User: The target is a bacterial multidrug transporter: MAKILITGTHGVEDPTKAGLTFIAAKGAKEAGHDVTISLLGDATILMKSAVRDSIVPVGLSPLKEIFQFSVDNKMPIFI
The starting nanobody, numbered sequentially along its chain, is: QVQLVESGGGLVQAGGSLRLSCTASGYIFSLLDMAWYRQAPGKERELVAAILSVGSIYYADSVKGRFTISRDNTKNTVSLQMDSLKPEDTAVYYCNASPWDYSDYTEHDFWGQGTQVTVSS

Model: Every structure and outcome here is a computed prediction rather than a measurement.

User: What happens with Asn96 to Tyr, in the nanobody's CDR3?

Model: The variant scores below the starting design. A small amide becomes a large aromatic ring, but neither design has a reliable placement on the target, so contacts cannot explain the drop.

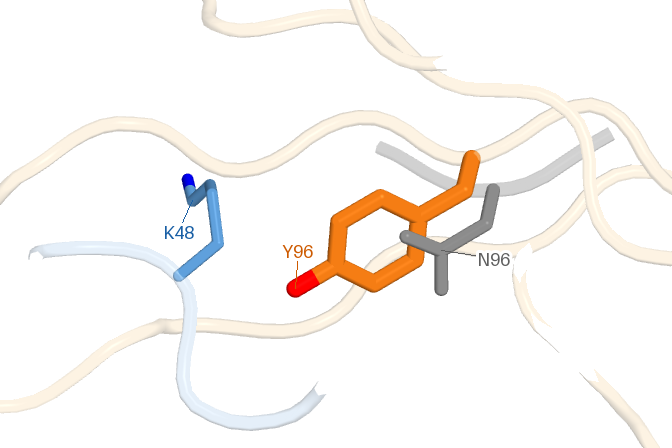
Asn96 to Tyr beside target Lys48, with the old side chain gray, the new one orange and the target blue. In every panel, a dashed line is a polar contact in that particular model; the discussion ignores those that don't recur across predictions.

User: What about Ser56 to Trp with Tyr58 to Leu, in CDR2?

Model: Predicted binding is weaker than for the start. Position 56 gains much bulk, while position 58 loses its ring and hydroxyl. The docking remains uncertain, and neither substitution can be singled out.

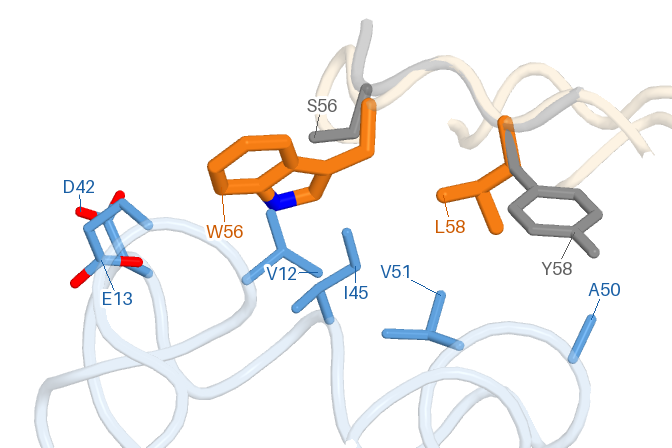
Ser56 to Trp and Tyr58 to Leu near target Val12, Ile45 and Val51, with the old binder laid onto the new pose.

User: And Tyr105 to Val with Glu107 to Thr, in CDR3?

Model: Computed binding goes down. An aromatic ring and a negative charge give way to short, branched side chains. Either loss could matter, though there is no dependable pose to show it.

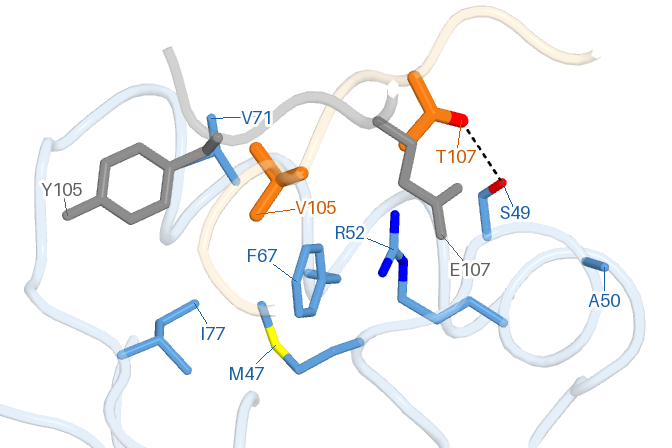
Tyr105 to Val and Glu107 to Thr, with target Ser49, Arg52, Val71 and Ile77.

User: How does Leu52 to Tyr in CDR2 fare with Tyr102 to Trp in CDR3?

Model: It scores below the start. Both side chains grow, offering more aromatic surface for packing, yet the nanobody still finds no well-defined position.

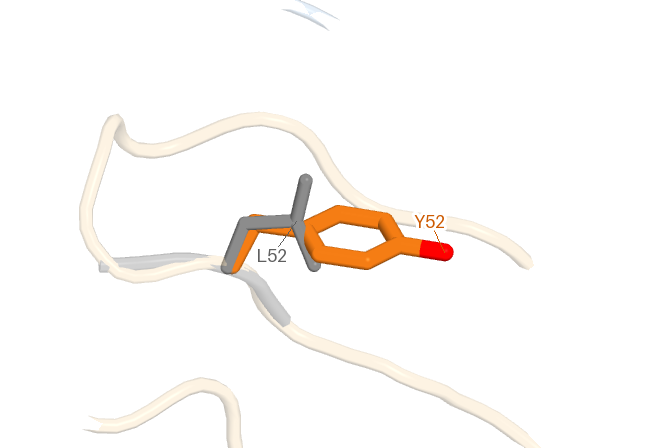
Leu52 to Tyr, with the old binder laid onto the new pose and no target residue close enough to draw.

User: Suppose the pair is Leu52 to His and Glu107 to Asn?

Model: The modelled interaction gets weaker. A hydrophobic CDR2 residue turns more polar, and a CDR3 acid becomes a shorter, neutral amide. The complex is too uncertain to tie this to any contact.

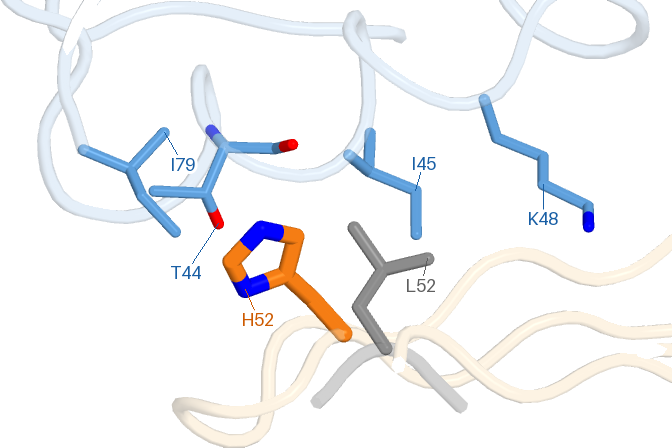
Leu52 to His, with target Thr44, Ile45 and Lys48.

User: What do Asn96 to Ile and Glu107 to Asp do?

Model: Predicted binding is about the same, so the start remains the running best. This variant does have a credible pose. Its Asp107 lies against target Lys48 and Ser49, forming a salt bridge with the lysine and hydrogen bonds to Ser49 and the backbone of Ser49 and Ala50. Ile96 makes no consistent contact. An acid appears to suit this polar patch, although the pair brings no net gain.

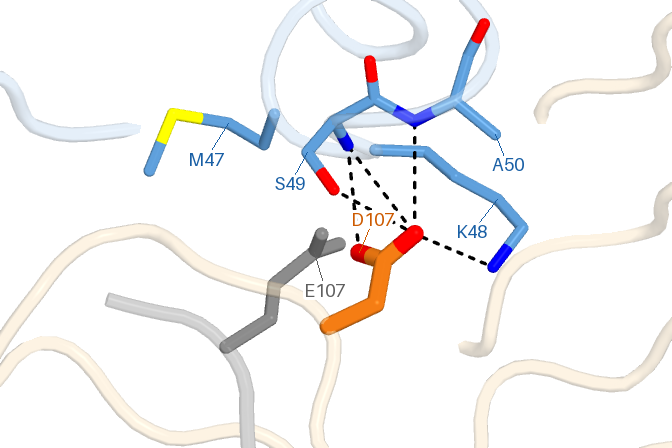
Glu107 to Asp, with target Lys48, Ser49 and Ala50.

User: What about Ser56 to Gly and Ile57 to Phe?

Model: This variant scores below the start. Glycine removes a hydroxyl and may loosen CDR2, while phenylalanine adds a ring next door. With no trustworthy placement before or after, the cause stays open.

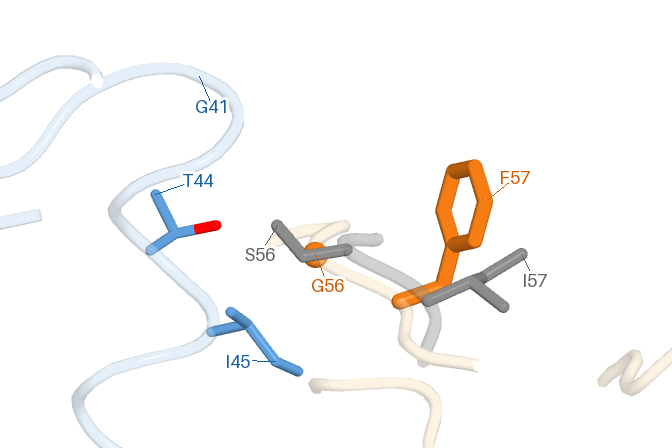
Ser56 to Gly and Ile57 to Phe, with target Gly41, Thr44 and Ile45.

User: And Leu52 to Tyr, this time with Tyr102 to Ser?

Model: Computed binding goes down, and the pose stays unresolved. Tyr52 has now fared poorly alongside both a large and a small residue at 102, which casts suspicion on it without isolating it.

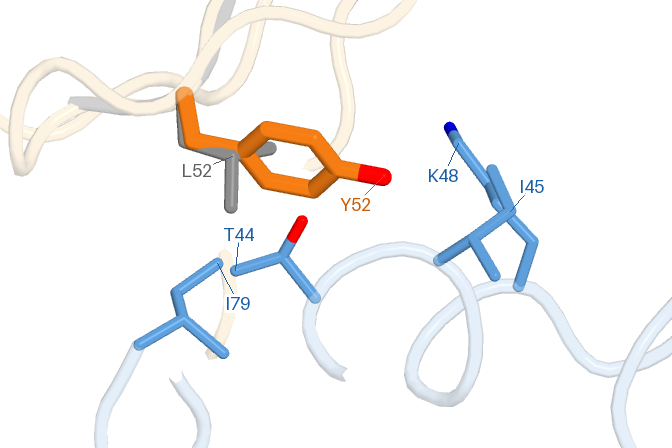
Leu52 to Tyr near target Thr44, Ile45 and Lys48, with the old binder laid onto the new pose.

User: How about Ser98 to Lys with Asp104 to Glu, in CDR3?

Model: Predicted binding is weaker. A small hydroxyl becomes a long, positive side chain, and an acid lengthens by one carbon. No reliable contacts are available to explain the result.

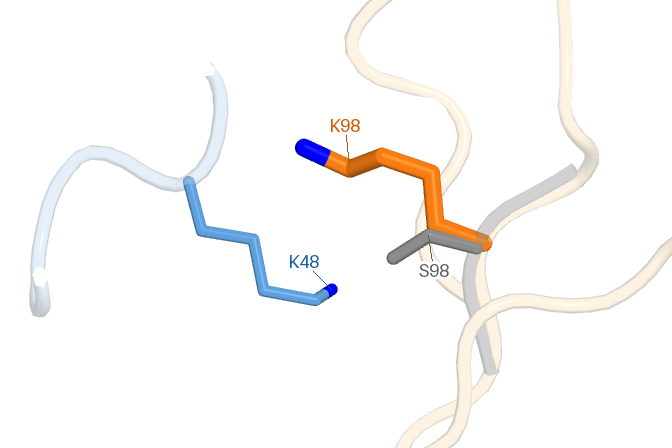
Ser98 to Lys near target Lys48, with the old binder laid onto the new pose.

User: What comes of Ser56 to Gly with Tyr105 to Lys?

Model: It scores below the start. CDR2 loses a hydroxyl and CDR3 trades a ring for a flexible, charged chain, but how this variant meets the target is unclear.

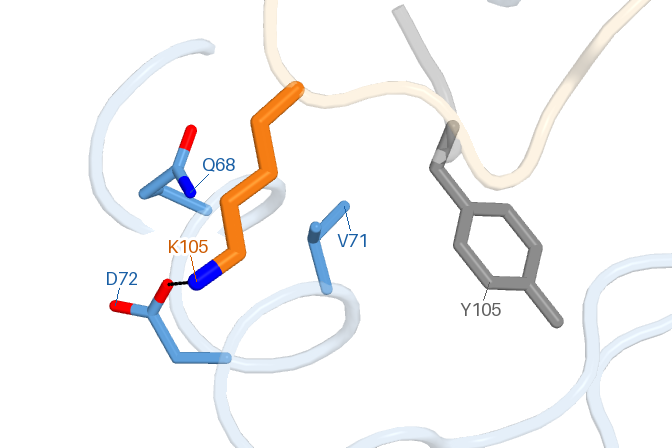
Tyr105 to Lys near target Gln68, Val71 and Asp72, with the old binder laid onto the new pose.

User: And Ser56 to Thr in CDR2 with Asp109 to Glu in CDR3?

Model: Predicted binding is stronger, and this variant becomes the running best. Unlike the start, it docks in a defined way. Thr56 hydrogen-bonds to target Thr44 and rests against Ile45, while Glu109 only grazes target Lys48. Threonine keeps serine's hydroxyl and adds a methyl group, which plausibly suits adjacent polar and hydrophobic residues. The substitutions arrive together, however, so neither earns sole credit.

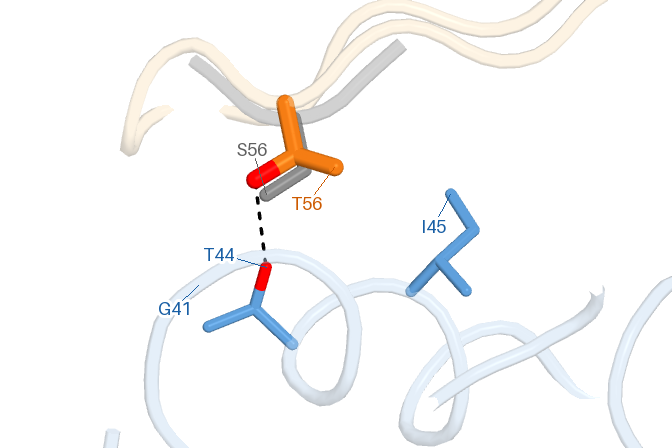
Ser56 to Thr, with target Gly41, Thr44 and Ile45.

User: Carrying both forward, what do Leu52 to Phe and Trp100 to Met do?

Model: The modelled interaction gets weaker. In the running best, Leu52 sits against target Thr44 and Ile45, and Trp100 in CDR3 covers target Met47 and Phe67. The variant loses that clear placement. Phenylalanine may fit less well than leucine, in line with the other rings tried at 52, or methionine may fail to replace tryptophan's broad face.

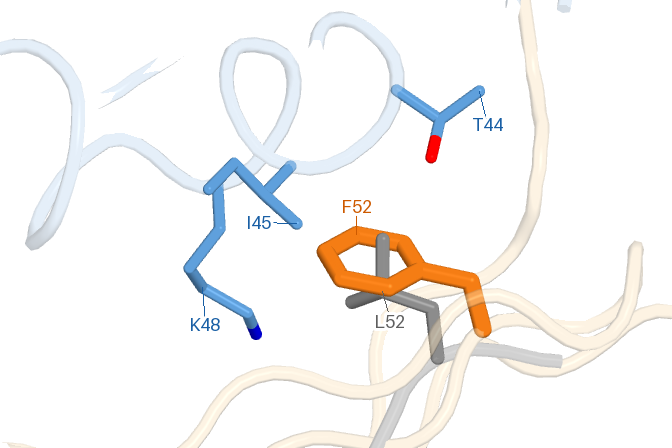
Leu52 to Phe, with target Thr44, Ile45 and Lys48.

User: What about Asn96 to Gly alone?

Model: Computed binding goes down sharply. Asn96 hydrogen-bonds to target Lys48, and with glycine the pose becomes unreliable. This single substitution shows that the position matters, probably through that bond, through support for the base of CDR3, or both. Isoleucine's earlier neutral result, on another background and alongside Asp107, cautions against crediting the bond alone.

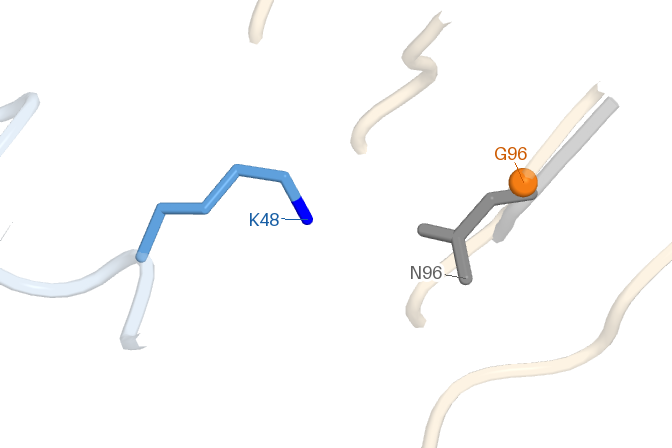
Asn96 to Gly, with target Lys48.

User: How does Tyr105 to Val fare with Glu107 to Asn?

Model: It scores far below the running best. Tyr105 lies against target Val71, Pro76 and Ile77 and hydrogen-bonds to the Ile77 backbone. Glu107 forms a salt bridge with target Lys48 and hydrogen bonds with Ser49, including its backbone. Valine lacks tyrosine's reach and hydroxyl, and asparagine lacks the charge, which may explain why the variant has no settled pose.

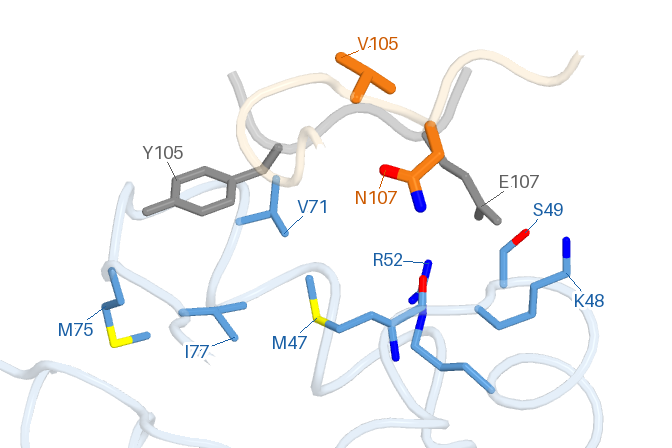
Tyr105 to Val and Glu107 to Asn, laid onto the earlier design's pose near target Lys48, Ser49, Val71 and Ile77.

User: What happens with Tyr102 to Met and His108 to Tyr, in CDR3?

Model: Computed binding goes up, and both substitutions are kept. Tyr102 only brushes target Met47, Ile77 and Ile79, and Met102 just reaches Ile77. Position 108 has no lasting contact either way. Elsewhere, framework Tyr37 gains a hydrogen bond to target Lys48, and Glu107 gains a salt bridge with target Arg52. The benefit may therefore be indirect, through a shift in how the nanobody sits.

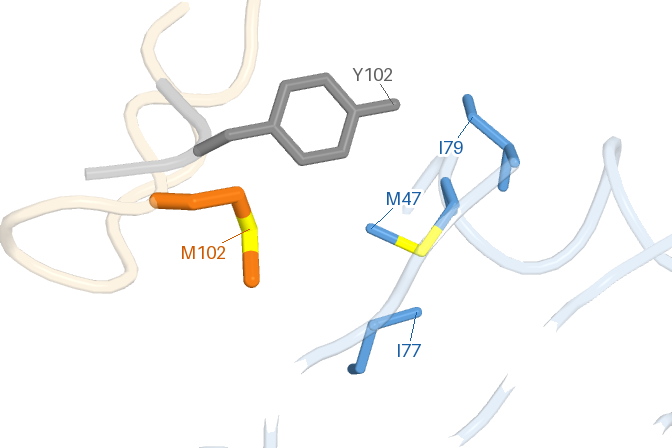
Tyr102 to Met, with target Met47, Ile77 and Ile79.

User: And Ile28 to Pro, in CDR1?

Model: The variant scores above the running best and replaces it. Neither residue keeps contact with the target, so contacts do not explain the gain. Proline restricts the backbone and might steady CDR1, but that is conjecture.

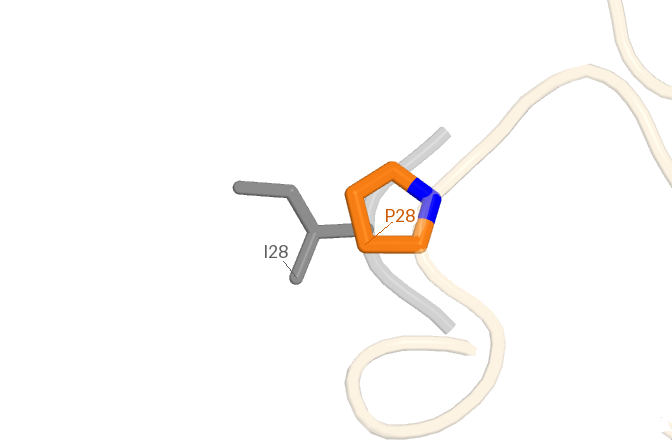
Ile28 to Pro, with no target residue close enough to draw.

User: What do Thr56 to Tyr and Glu107 to Ser do?

Model: Predicted binding is much weaker. Thr56 engages target Thr44 and Ile45, and Glu107 holds target Ser49 and Arg52, whereas the variant cannot be placed with confidence. Tyrosine may be too bulky at 56, and serine is short and uncharged, so either substitution could remove an anchor.

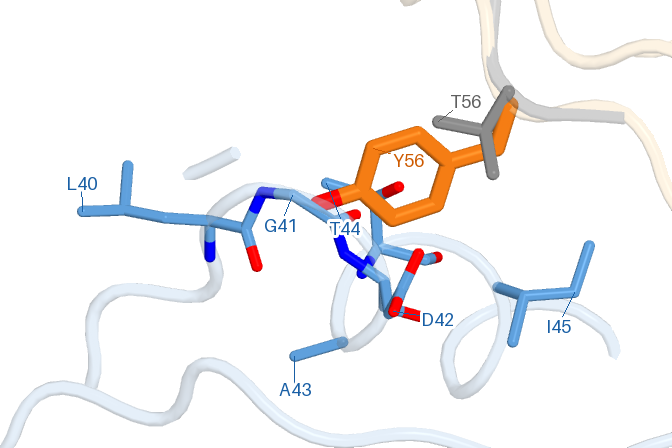
Thr56 to Tyr, laid onto the earlier design's pose near target Gly41, Thr44 and Ile45.

User: How about Pro99 to Phe with Thr106 to Ile, in CDR3?

Model: The modelled interaction gets stronger, making this the running best. Neither position holds a steady target contact before or after. However, Trp100 now also meets target Val71, and Glu109 forms a salt bridge with target Lys48, while Tyr37 loses its hydrogen bond to that lysine. The substitutions may reshape CDR3 so that nearby residues fit better.

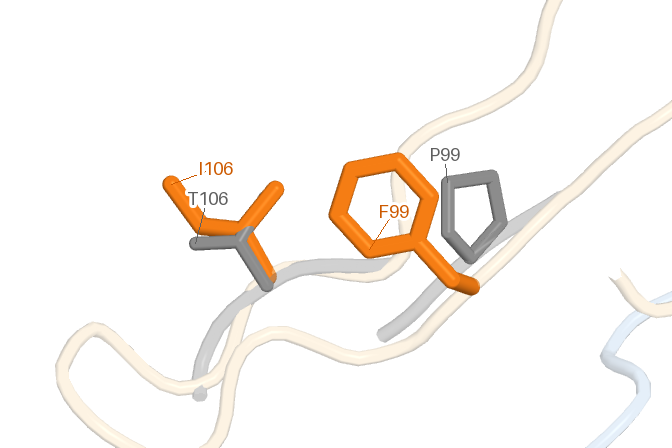
Pro99 to Phe and Thr106 to Ile, with no target residue near enough to show.

User: And Ser98 to Pro with Tyr105 to Ala?

Model: Computed binding goes down steeply. In the running best, Ser98 hydrogen-bonds to target Lys48, and Tyr105 nestles against target Val71, Lys74 and Met75, bonding to the backbone of the latter two. The variant loses both hydroxyls and the ring, and its docking becomes uncertain. Either substitution could be responsible, and proline may also distort the loop.

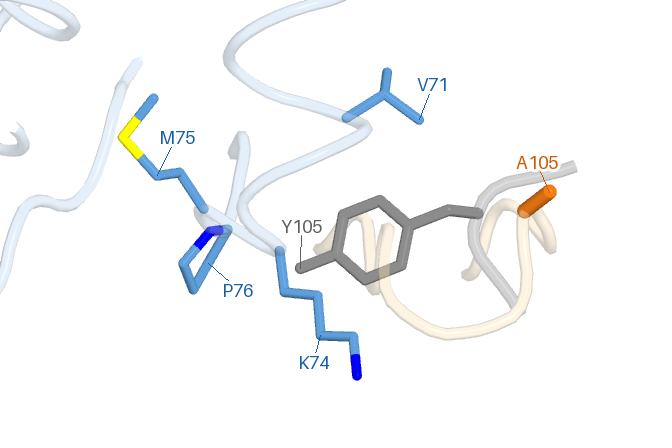
Tyr105 to Ala, with target Val71, Lys74, Met75 and Pro76.

User: Which design is best overall?

Model: It carries Ile28 to Pro, Ser56 to Thr, Pro99 to Phe, Tyr102 to Met, Thr106 to Ile, His108 to Tyr and Asp109 to Glu. It scores far above the start and has a confidently predicted interface.

Its sequence is: QVQLVESGGGLVQAGGSLRLSCTASGYPFSLLDMAWYRQAPGKERELVAAILSVGTIYYADSVKGRFTISRDNTKNTVSLQMDSLKPEDTAVYYCNASFWDMSDYIEYEFWGQGTQVTVSS

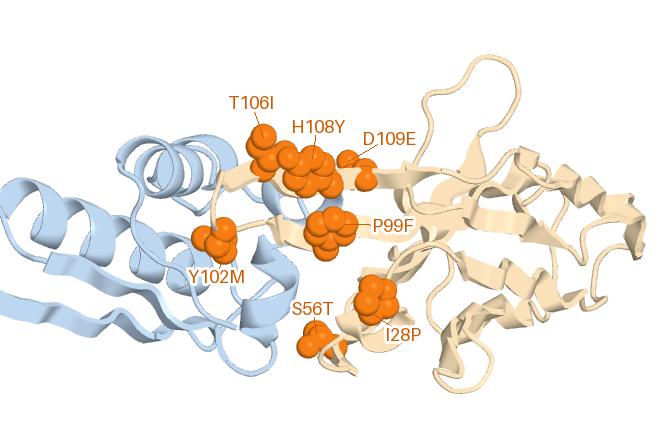
The whole final complex, with the target pale blue, the binder pale orange and side chains that differ from the start as orange spheres.

User: What does this target want from a binder?

Model: The predictions favor polar partners around target Lys48: hydrogen bonds from binder Asn96 and Ser98, and a salt bridge from Glu109. They also favor an acid at binder position 107, hydrogen-bonding to target Ser49.

The hydrophobic surface appears to suit large CDR3 aromatics, with Trp100 on target Met47, Phe67 and Val71, and Tyr105 on target Val71, Lys74 and Met75. Both also bond to the target backbone, while Met102 rests on target Ile77. In CDR2, aliphatic Leu52 and small, hydroxyl-bearing Thr56 fit target Thr44 and Ile45, with Val54 and Tyr58 extending the packing. Framework Tyr37 and Leu47 cover target Ala50.

The predictions disfavor glycine at 96 and, on the evidence of paired substitutions, rings at 52, glycine or aromatics at 56, neutral residues at 107, and replacing Ser98, Trp100 or Tyr105. They favor keeping those anchors while varying loop positions with little direct contact, such as 28, 99, 106 and 108.